Designing a minibinder against a phospholipase C/D domain-containing protein

The target is a phospholipase C/D domain-containing protein from Pseudomonas leptonychotis.

Target sequence: MRSNSNGKLSSNEETYNELMLWIENTYKVAIGDIPINTTRKETYFDKYFGNVGCGINSKESGTKECQVVDVFDMKRKYRSLPDGETAIQYIAAGSIAHIIQDSFSASHVKRVGGIGDIVEFYQYLGEDEHCRSDAALSKNKKSIDAAKVATAKFLSLIKHKKEWARAKPELESIFKMDSNAKVASSP

Starting binder sequence: GSYFYYYYALVLFYIVNGEPDDKQIEIAKEFIKDELYDDNEDVDLSKEEVKEIIKDFAEEYEEYLDD

Predicted complex (target, then binder):
């Protein structure tokens, strides 16, 4: 068999593509380009959630459709507060920041020299309980500093409400895959 | 260390708004409970405590936020 399988997506490349689609749609929620009351079936989020997390399986809520807000406020805690839309938008931004942090954790991702381009994804990014535990135990200052730098650049994009077209290349740079990663692996 | 997403939402409050207004204090209290107190409803934070927590979180990022 030849050494490269041209045109075929690897597991790493599939993970990157899914990650960037999630980030794009969540970023648009964070800056208000996707309103939180948008029907979820008409958005990218339907792919991941369908009718989960919004009470649609309850007969008492049979006329209510799942909305984007049901992704980011599953406890139904923030949407009813004064300025609750801003709270939900910032929760969406925070989920991206968490993904950035996870991408610098050696238990989640292998990077060239620990802080460079991504060689391999080991597990899902942004999984709350496990990711927090792993990052809290890290003693690697270089990875902590790199994660803070990347996160700060992202938070600046949100602060300035940079449209996705402007934010995309910066986020792609944070998650840039090493050229060998695109050829090599499956999970 | 790595934090859950409520920490970063709090940092955003500060870098966008500076000191939070009364509506933002109510949201920030809930973020703090979710981030630091495991959603413990018995926690009662003063307005001054909330402001100090937000400032402490944002100061950790100040040296990274400049271009």
């Amino acid at each position: 068999m030849r050494s490269n399988s041209n045109g075929k997506l690897s597991s790493n490349e599939e993970t990157y593509n899914e990650l960037m689609l999630w980030i794009e749609n969540t970023y648009k929620v964070a800056i208000g380009d996707i309103p939180i009351n948008t029907t979820r079936k008409e958005t990218y989020f339907d792919k991941y959630f369908g009718n989960v997390g919004c009470g649609i399986n309850s007969k008492e809520s049979g006329t209510k459709e799942c909305q984007v807000v049901d992704v980011f406020d599953m406890k139904r805690k923030y949407r009813s507060l004064p300025d609750g839309e801003t709270a939900i938008q910032y929760i969406a931004a925070g989920s991206i920041a968490h993904i950035i942090q996870d991408s610098f954790s050696a238990s989640h991702v292998k990077r060239v020299g620990g802080i460079g381009d991504i060689v391999e994804f080991y597990q899902y990014l942004g999984e709350d309980e496990h990711c927090r535990s792993d990052a809290a135990l890290s003693k690697n200052k270089k990875s902590i500093d790199a994660a803070k730098v990347a996160t700060a650049k992202f938070l600046s994009l949100i602060k300035h409400k940079k449209e996705w077209a402007r934010a995309k290349p910066e986020l792609e740079s944070i998650f840039k895959m090493d050229s060998n990663a695109k050829v090599a692996s499956s999970p | 260390g790595s934090y859950f997403y409520y920490y970063y939402a709090l940092v955003l409050f500060y870098i966008v708004n500076g000191e939070p207004d009364d509506k933002q204090i109510e949201i920030a209290k809930e973020f703090i409970k979710d981030e630091l107190y495991d959603d413990n409803e018995d926690v009662d934070l003063s307005k001054e405590e909330v402001k100090e927590i937000i400032k402490d979180f944002a100061e950790e990022y100040e040296e990274y936020l400049d271009d």

All structures, and the effects of all mutations, are inferred from computer predictions rather than measured.

1. The first candidate carries Y5F in the binder's N-terminal loop, and it performs about as well in silico as the starting sequence, our initial working design. Tyr5 rests against the target's Ser95, while phenylalanine also reaches Gly94 and His98. The hydroxyl appears dispensable, but the broader contact brings no advantage, so Tyr5 stays.

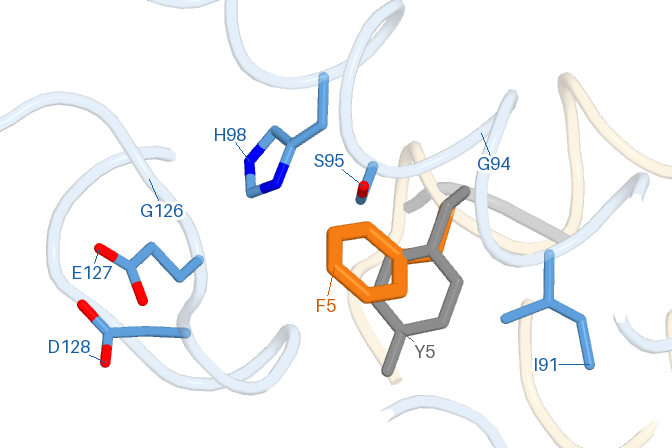
Y5F near the target's Gly94, Ser95 and His98, with the old side chain in gray, the new one in orange and target residues in blue. Throughout, dashed lines are the polar contacts of just the one model drawn; some don't hold up in repeat predictions, and the text doesn't count them.

2. Combining F4W in the same loop with V11L in helix 1 is predicted to destabilize the complex. Neither side chain at position 4 holds a steady contact. Val11 only grazes the target's Leu155, whereas leucine packs against it and Ala93. The binder shifts, and its Tyr6 loses the target's Tyr78 and Ile91. Added bulk may displace helix 1, and the pair is dropped.

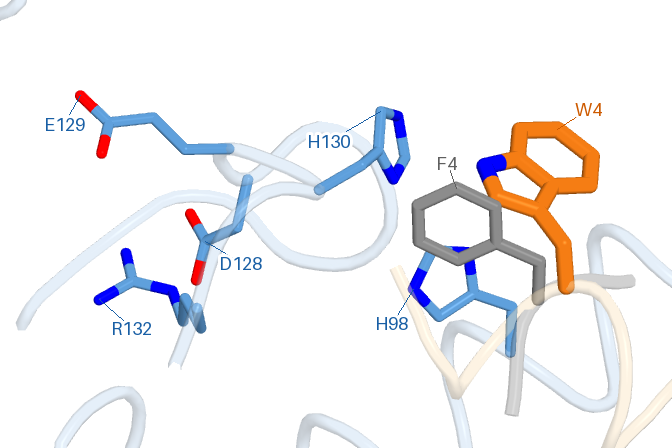
F4W with the target's His98, Asp128, Glu129, His130 and Arg132.

3. With F4W alone, the modelled interface is essentially unchanged. Tryptophan now lies against the target's His98, where Phe4 had no stable partner, but the mutation is not kept. Its neutrality suggests that the previous setback came from V11L or from the combination.

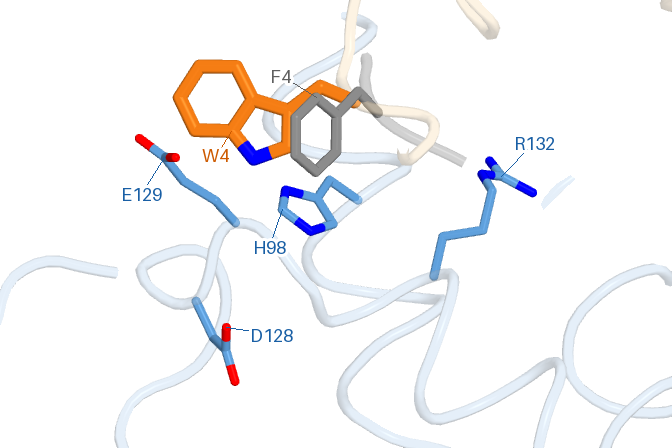
F4W with the target's His98, Asp128, Glu129 and Arg132.

4. Y3I, also in the loop, is expected to leave binding about the same. Tyr3 brushes the target's His98, and isoleucine brushes Arg132 instead. Neither is much engaged, which probably explains why the ring matters so little. The working design stands.

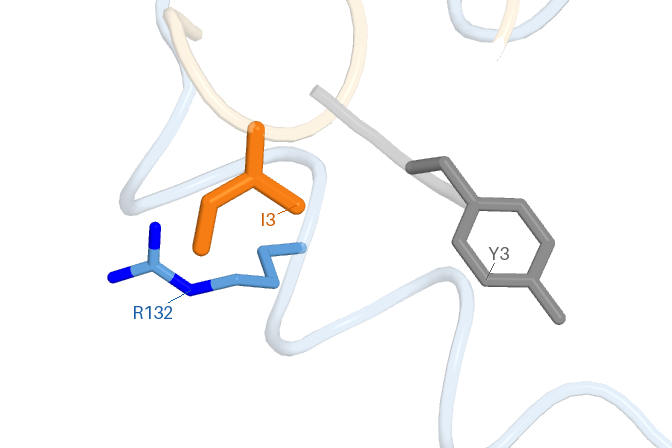
Y3I near the target's Arg132, with the old binder laid onto the new pose.

5. This candidate pairs I27V in helix 2 with the loop mutation D39N, and it matches the working design in silico. The shorter valine keeps isoleucine's contacts with the target's Leu81, Asp83 and Ala87. Neutral asparagine exchanges Asp39's salt bridges to the target's Lys75 and Lys77 for a hydrogen bond to Lys77. These bridges seem dispensable here, but neither mutation is adopted.

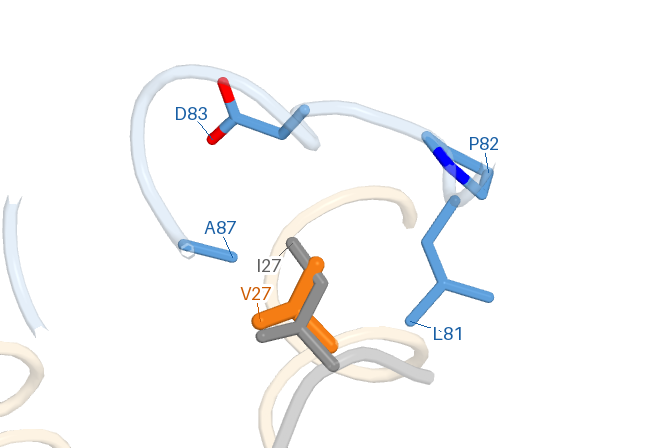
I27V with the target's Leu81, Pro82, Asp83 and Ala87.

6. F31L, in helix 2, is predicted to stabilize the complex. Like phenylalanine, leucine packs against the target's Tyr78 and Ile91 and makes a backbone hydrogen bond to Tyr78. It gives up Ala87, while the binder's Ala9 gains contact with Ile91. A smaller, more flexible hydrophobic group plausibly lets both helices settle onto this patch. This candidate becomes the working design.

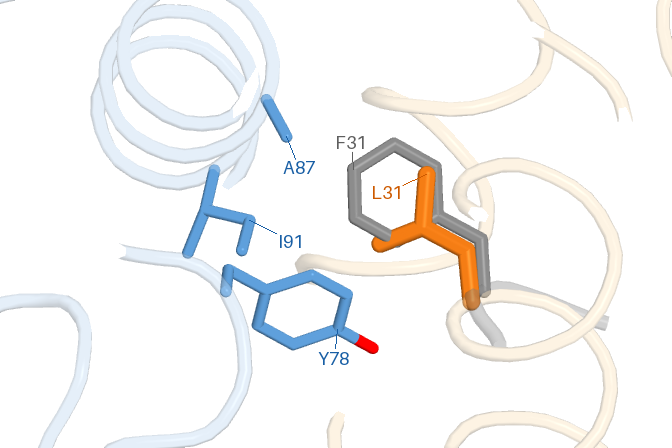
F31L with the target's Tyr78, Ala87 and Ile91.

7. When G1S at the N-terminus accompanies F13I in helix 1, the modelled interface improves. Position 1 has no lasting target contact before or after. Phe13 spans the target's Thr86, Ala87 and Tyr90 in the working design, while isoleucine keeps only Tyr90. A compact side chain may fit better beside that ring, but the contacts do not explain the gain, and neither mutation is tested alone. Both are carried forward.

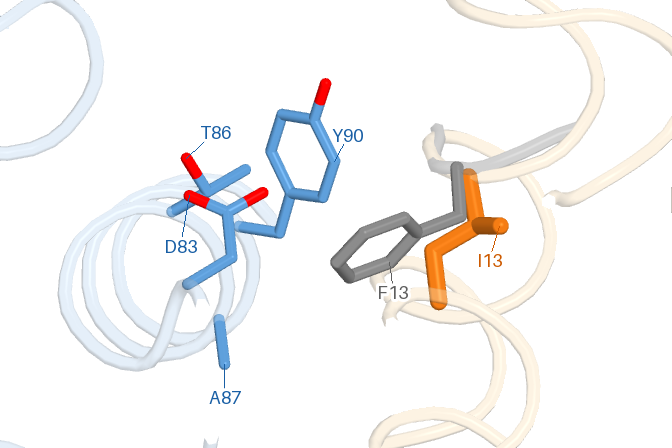
F13I with the target's Asp83, Thr86, Ala87 and Tyr90.

8. Q24I and E26A, both in helix 2, have no appreciable effect on predicted stability. Gln24 has no regular partner, and isoleucine merely skims the target's Thr86 and Tyr90. Position 26 stays at the fringe of the target's Leu81. Such peripheral sites probably gain little from being hydrophobic, and the pair is set aside.

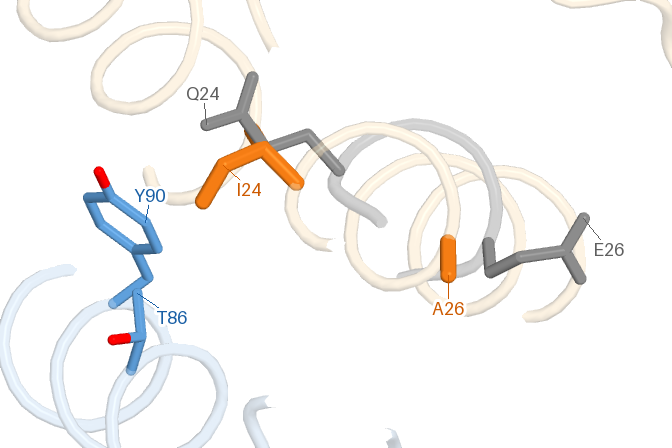
E26A and Q24I with the target's Thr86 and Tyr90.

9. The candidate with V16N in helix 1 is expected to be a weaker binder. Val16 packs against the target's Tyr90 and Lys159. Asparagine keeps both and adds a hydrogen bond to Tyr90. That bond may not repay the cost of taking a polar amide out of water and placing it against a ring and lysine's hydrocarbon stem. Valine stays.

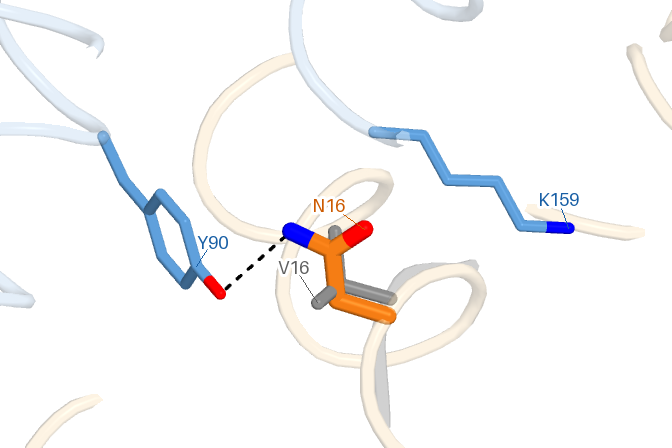
V16N with the target's Tyr90 and Lys159.

10. L12A in helix 1 and Y61F in helix 3 together leave the candidate level with the working design in silico. Leu12 packs against the target's Tyr90, Leu155 and Ile158, whereas alanine makes only glancing contacts. Phenylalanine retains the target's Lys148 and Thr151 but loses Ala152 and Tyr61's hydrogen bond to Gln101. Neighbours may compensate, since the binder's Val16 now reaches Ile158 and its Tyr8 reaches Gly94 and His98. Neither mutation is kept.

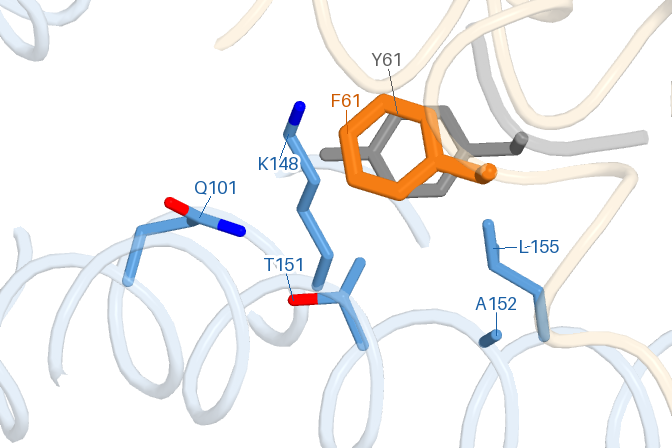
Y61F with the target's Gln101, Lys148, Thr151, Ala152 and Leu155.

11. Joining V16N to Y61F gives a candidate that underperforms in silico. Asn16 hydrogen bonds to the target's Tyr90 but no longer packs against it, and Phe61 again lacks the bond to Gln101. Since V16N is unfavorable alone, it is the likelier cause. The working design is retained.

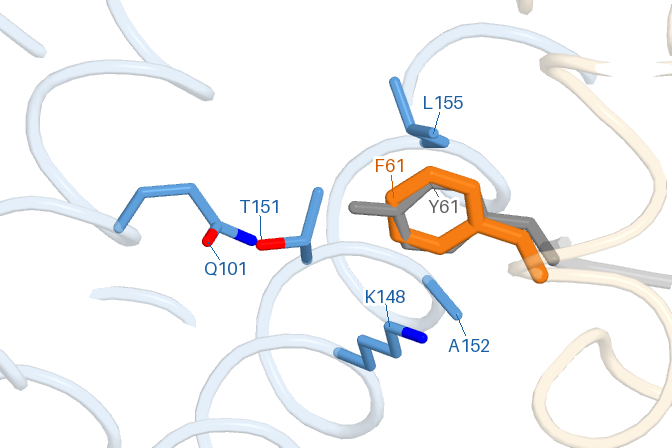
Y61F, in the candidate that also carries V16N, with the target's Gln101, Lys148, Thr151, Ala152 and Leu155.

12. With A9M in helix 1 and Y61R in helix 3, the modelled interface deteriorates sharply. No reliable binding arrangement emerges, so the new contacts are unknown. Ala9 sits against the target's Tyr90 and Ile91, where methionine may not fit. Arginine would replace a ring with a positive charge beside the target's Lys148. Either could be responsible, and both are discarded.

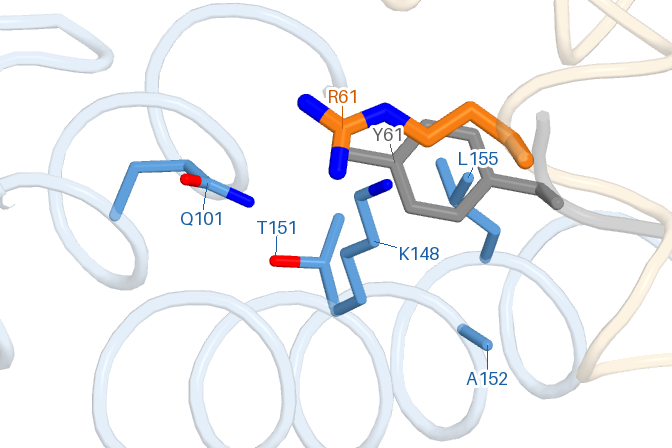
Y61R laid onto the earlier design's pose, with the target's Gln101, Lys148, Thr151, Ala152 and Leu155.

13. Y8N, in helix 1, is predicted to destabilize the complex. Tyr8 packs against the target's Ala97, Gln101 and Thr151 and hydrogen bonds to Gln101. Asparagine preserves that bond and touches Gly94 and Ala97, but loses the packing on Gln101 and Thr151. The ring's broad surface therefore seems to matter, and tyrosine stays.

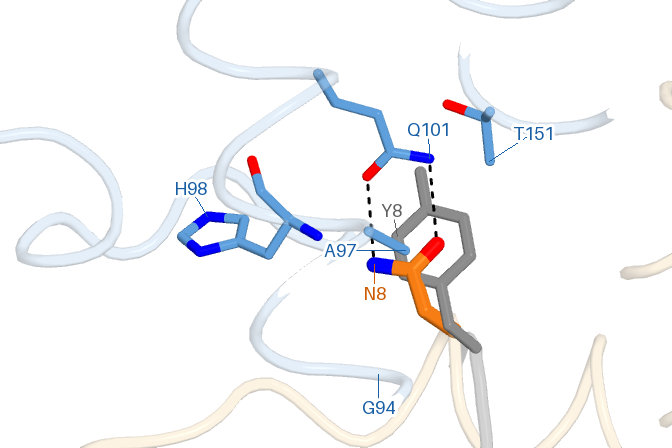
Y8N with the target's Gly94, Ala97, His98, Gln101 and Thr151.

14. A candidate carrying both L12A and V16N is expected to be a much weaker binder. The two residues, a helical turn apart, now make only faint contact with the target's patch of Tyr90, Leu155, Ile158 and Lys159, and the binder shifts. The loss exceeds that from V16N alone. Perhaps Val16 covers for the missing leucine in candidate 10, whereas here neither hydrophobic group remains. The pair is rejected.

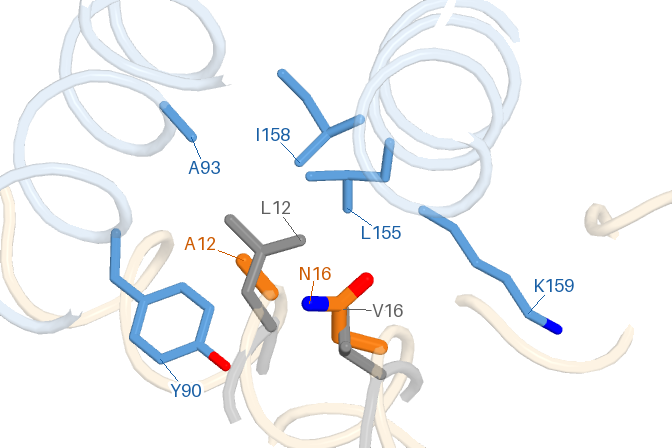
L12A and V16N with the target's Tyr90, Ala93, Leu155, Ile158 and Lys159.

15. K23F with D34Q, both in helix 2, underperforms by a wide margin in silico. Phenylalanine keeps Lys23's contacts with the target's Pro82 and Asp83, though it removes a positive charge near that aspartate. Glutamine still hydrogen bonds to the target's Tyr78 but loses Asp34's salt bridges to Lys75 and Lys77. The binder's Glu30 also lets go of Lys77, and its Leu31 loses the backbone bond to Tyr78. Disruption of this network is a plausible cause, although the mutations are not separated. Neither is kept.

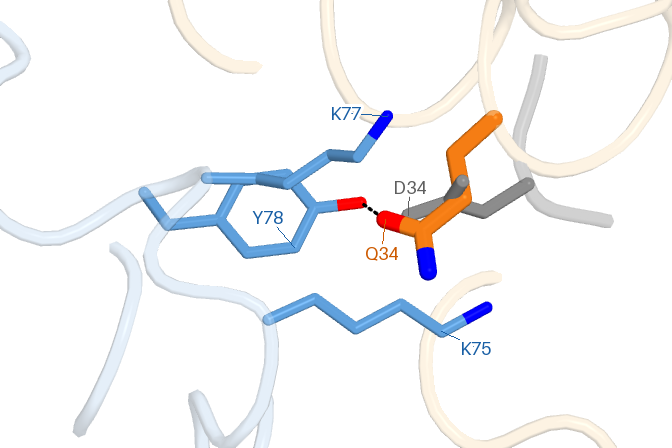
D34Q with the target's Lys75, Lys77 and Tyr78.

16. Y61F by itself leaves the modelled interface much as it was. The ring still lies on the target's Lys148 and Thr151, without the Ala152 contact or the Gln101 hydrogen bond. The hydroxyl thus appears optional, which supports attributing candidate 11's decline to V16N. Tyr61 remains.

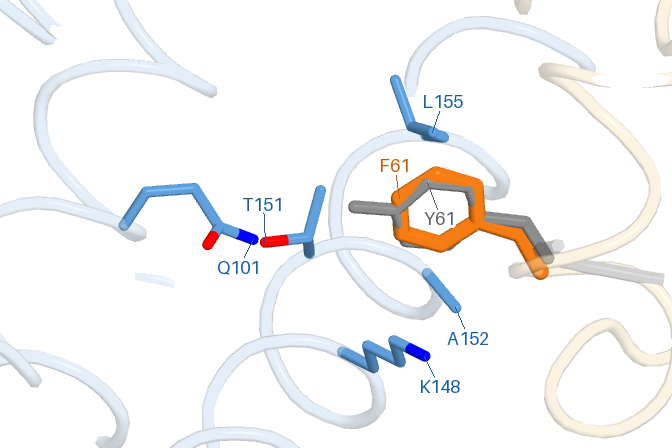
Y61F alone with the target's Gln101, Lys148, Thr151, Ala152 and Leu155.

17. F4E, in the N-terminal loop, is expected to make binding neither stronger nor weaker. Phe4 touches the target's His130 in the working design, while glutamate touches His98. Tolerance of both tryptophan and an acid suggests that this position contributes little, and the mutation is not adopted.

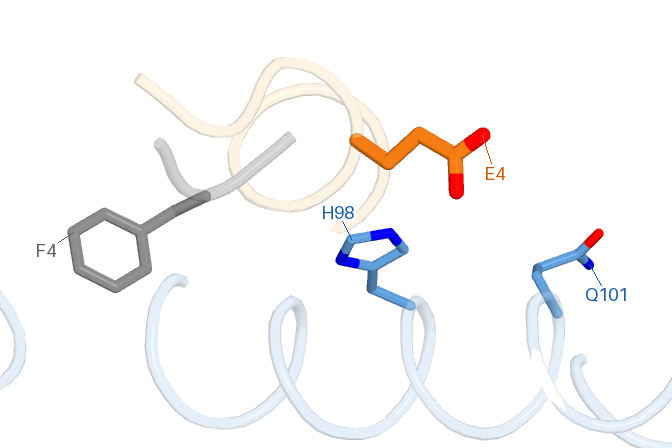
F4E near the target's His98 and Gln101, with the old binder laid onto the new pose.

The best design overall is candidate 7, which carries G1S, F13I and F31L. It far outperforms the starting sequence in silico, and its interface is predicted with confidence.

Final binder sequence: SSYFYYYYALVLIYIVNGEPDDKQIEIAKELIKDELYDDNEDVDLSKEEVKEIIKDFAEEYEEYLDD

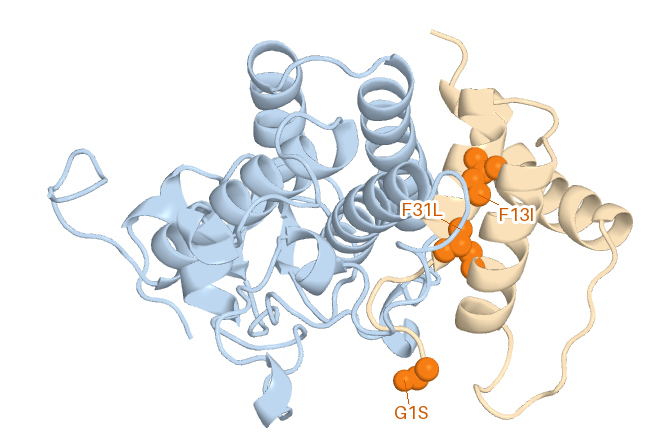
The final complex, with the target in pale blue, the binder in pale orange and the side chains that differ from the start as orange spheres.

The predictions favor close hydrophobic packing along the binder's helix 1. Position 8 prefers a broad ring against the target's Ala97, Gln101 and Thr151. Leu12 and Val16 cover the target's surface from Tyr90 to Lys159, and valine's contribution appears harder to spare. Around the target's Tyr78, Tyr90 and Ile91, moderate size seems best: leucine is favored over phenylalanine at binder position 31, and isoleucine at 13 and alanine at 9 fit the same pattern on less direct evidence.

Charge complementarity also appears useful. The binder's Glu30 and Asp34 meet the target's Lys77, Asp34 also reaches Lys75, and Glu60 pairs with Lys148. Beside Lys148, either tyrosine or phenylalanine serves at binder position 61. Binder positions 3 to 5, 24, 26 and 39 tolerate the changes tried.

The predictions argue against asparagine at binder positions 8 and 16, even with a hydrogen bond, and especially against removing both hydrophobic groups at 12 and 16. On evidence from paired mutations only, they also caution against extra bulk at 9 or 11, a positive charge at 61, and loss of the charges at 23 and 34.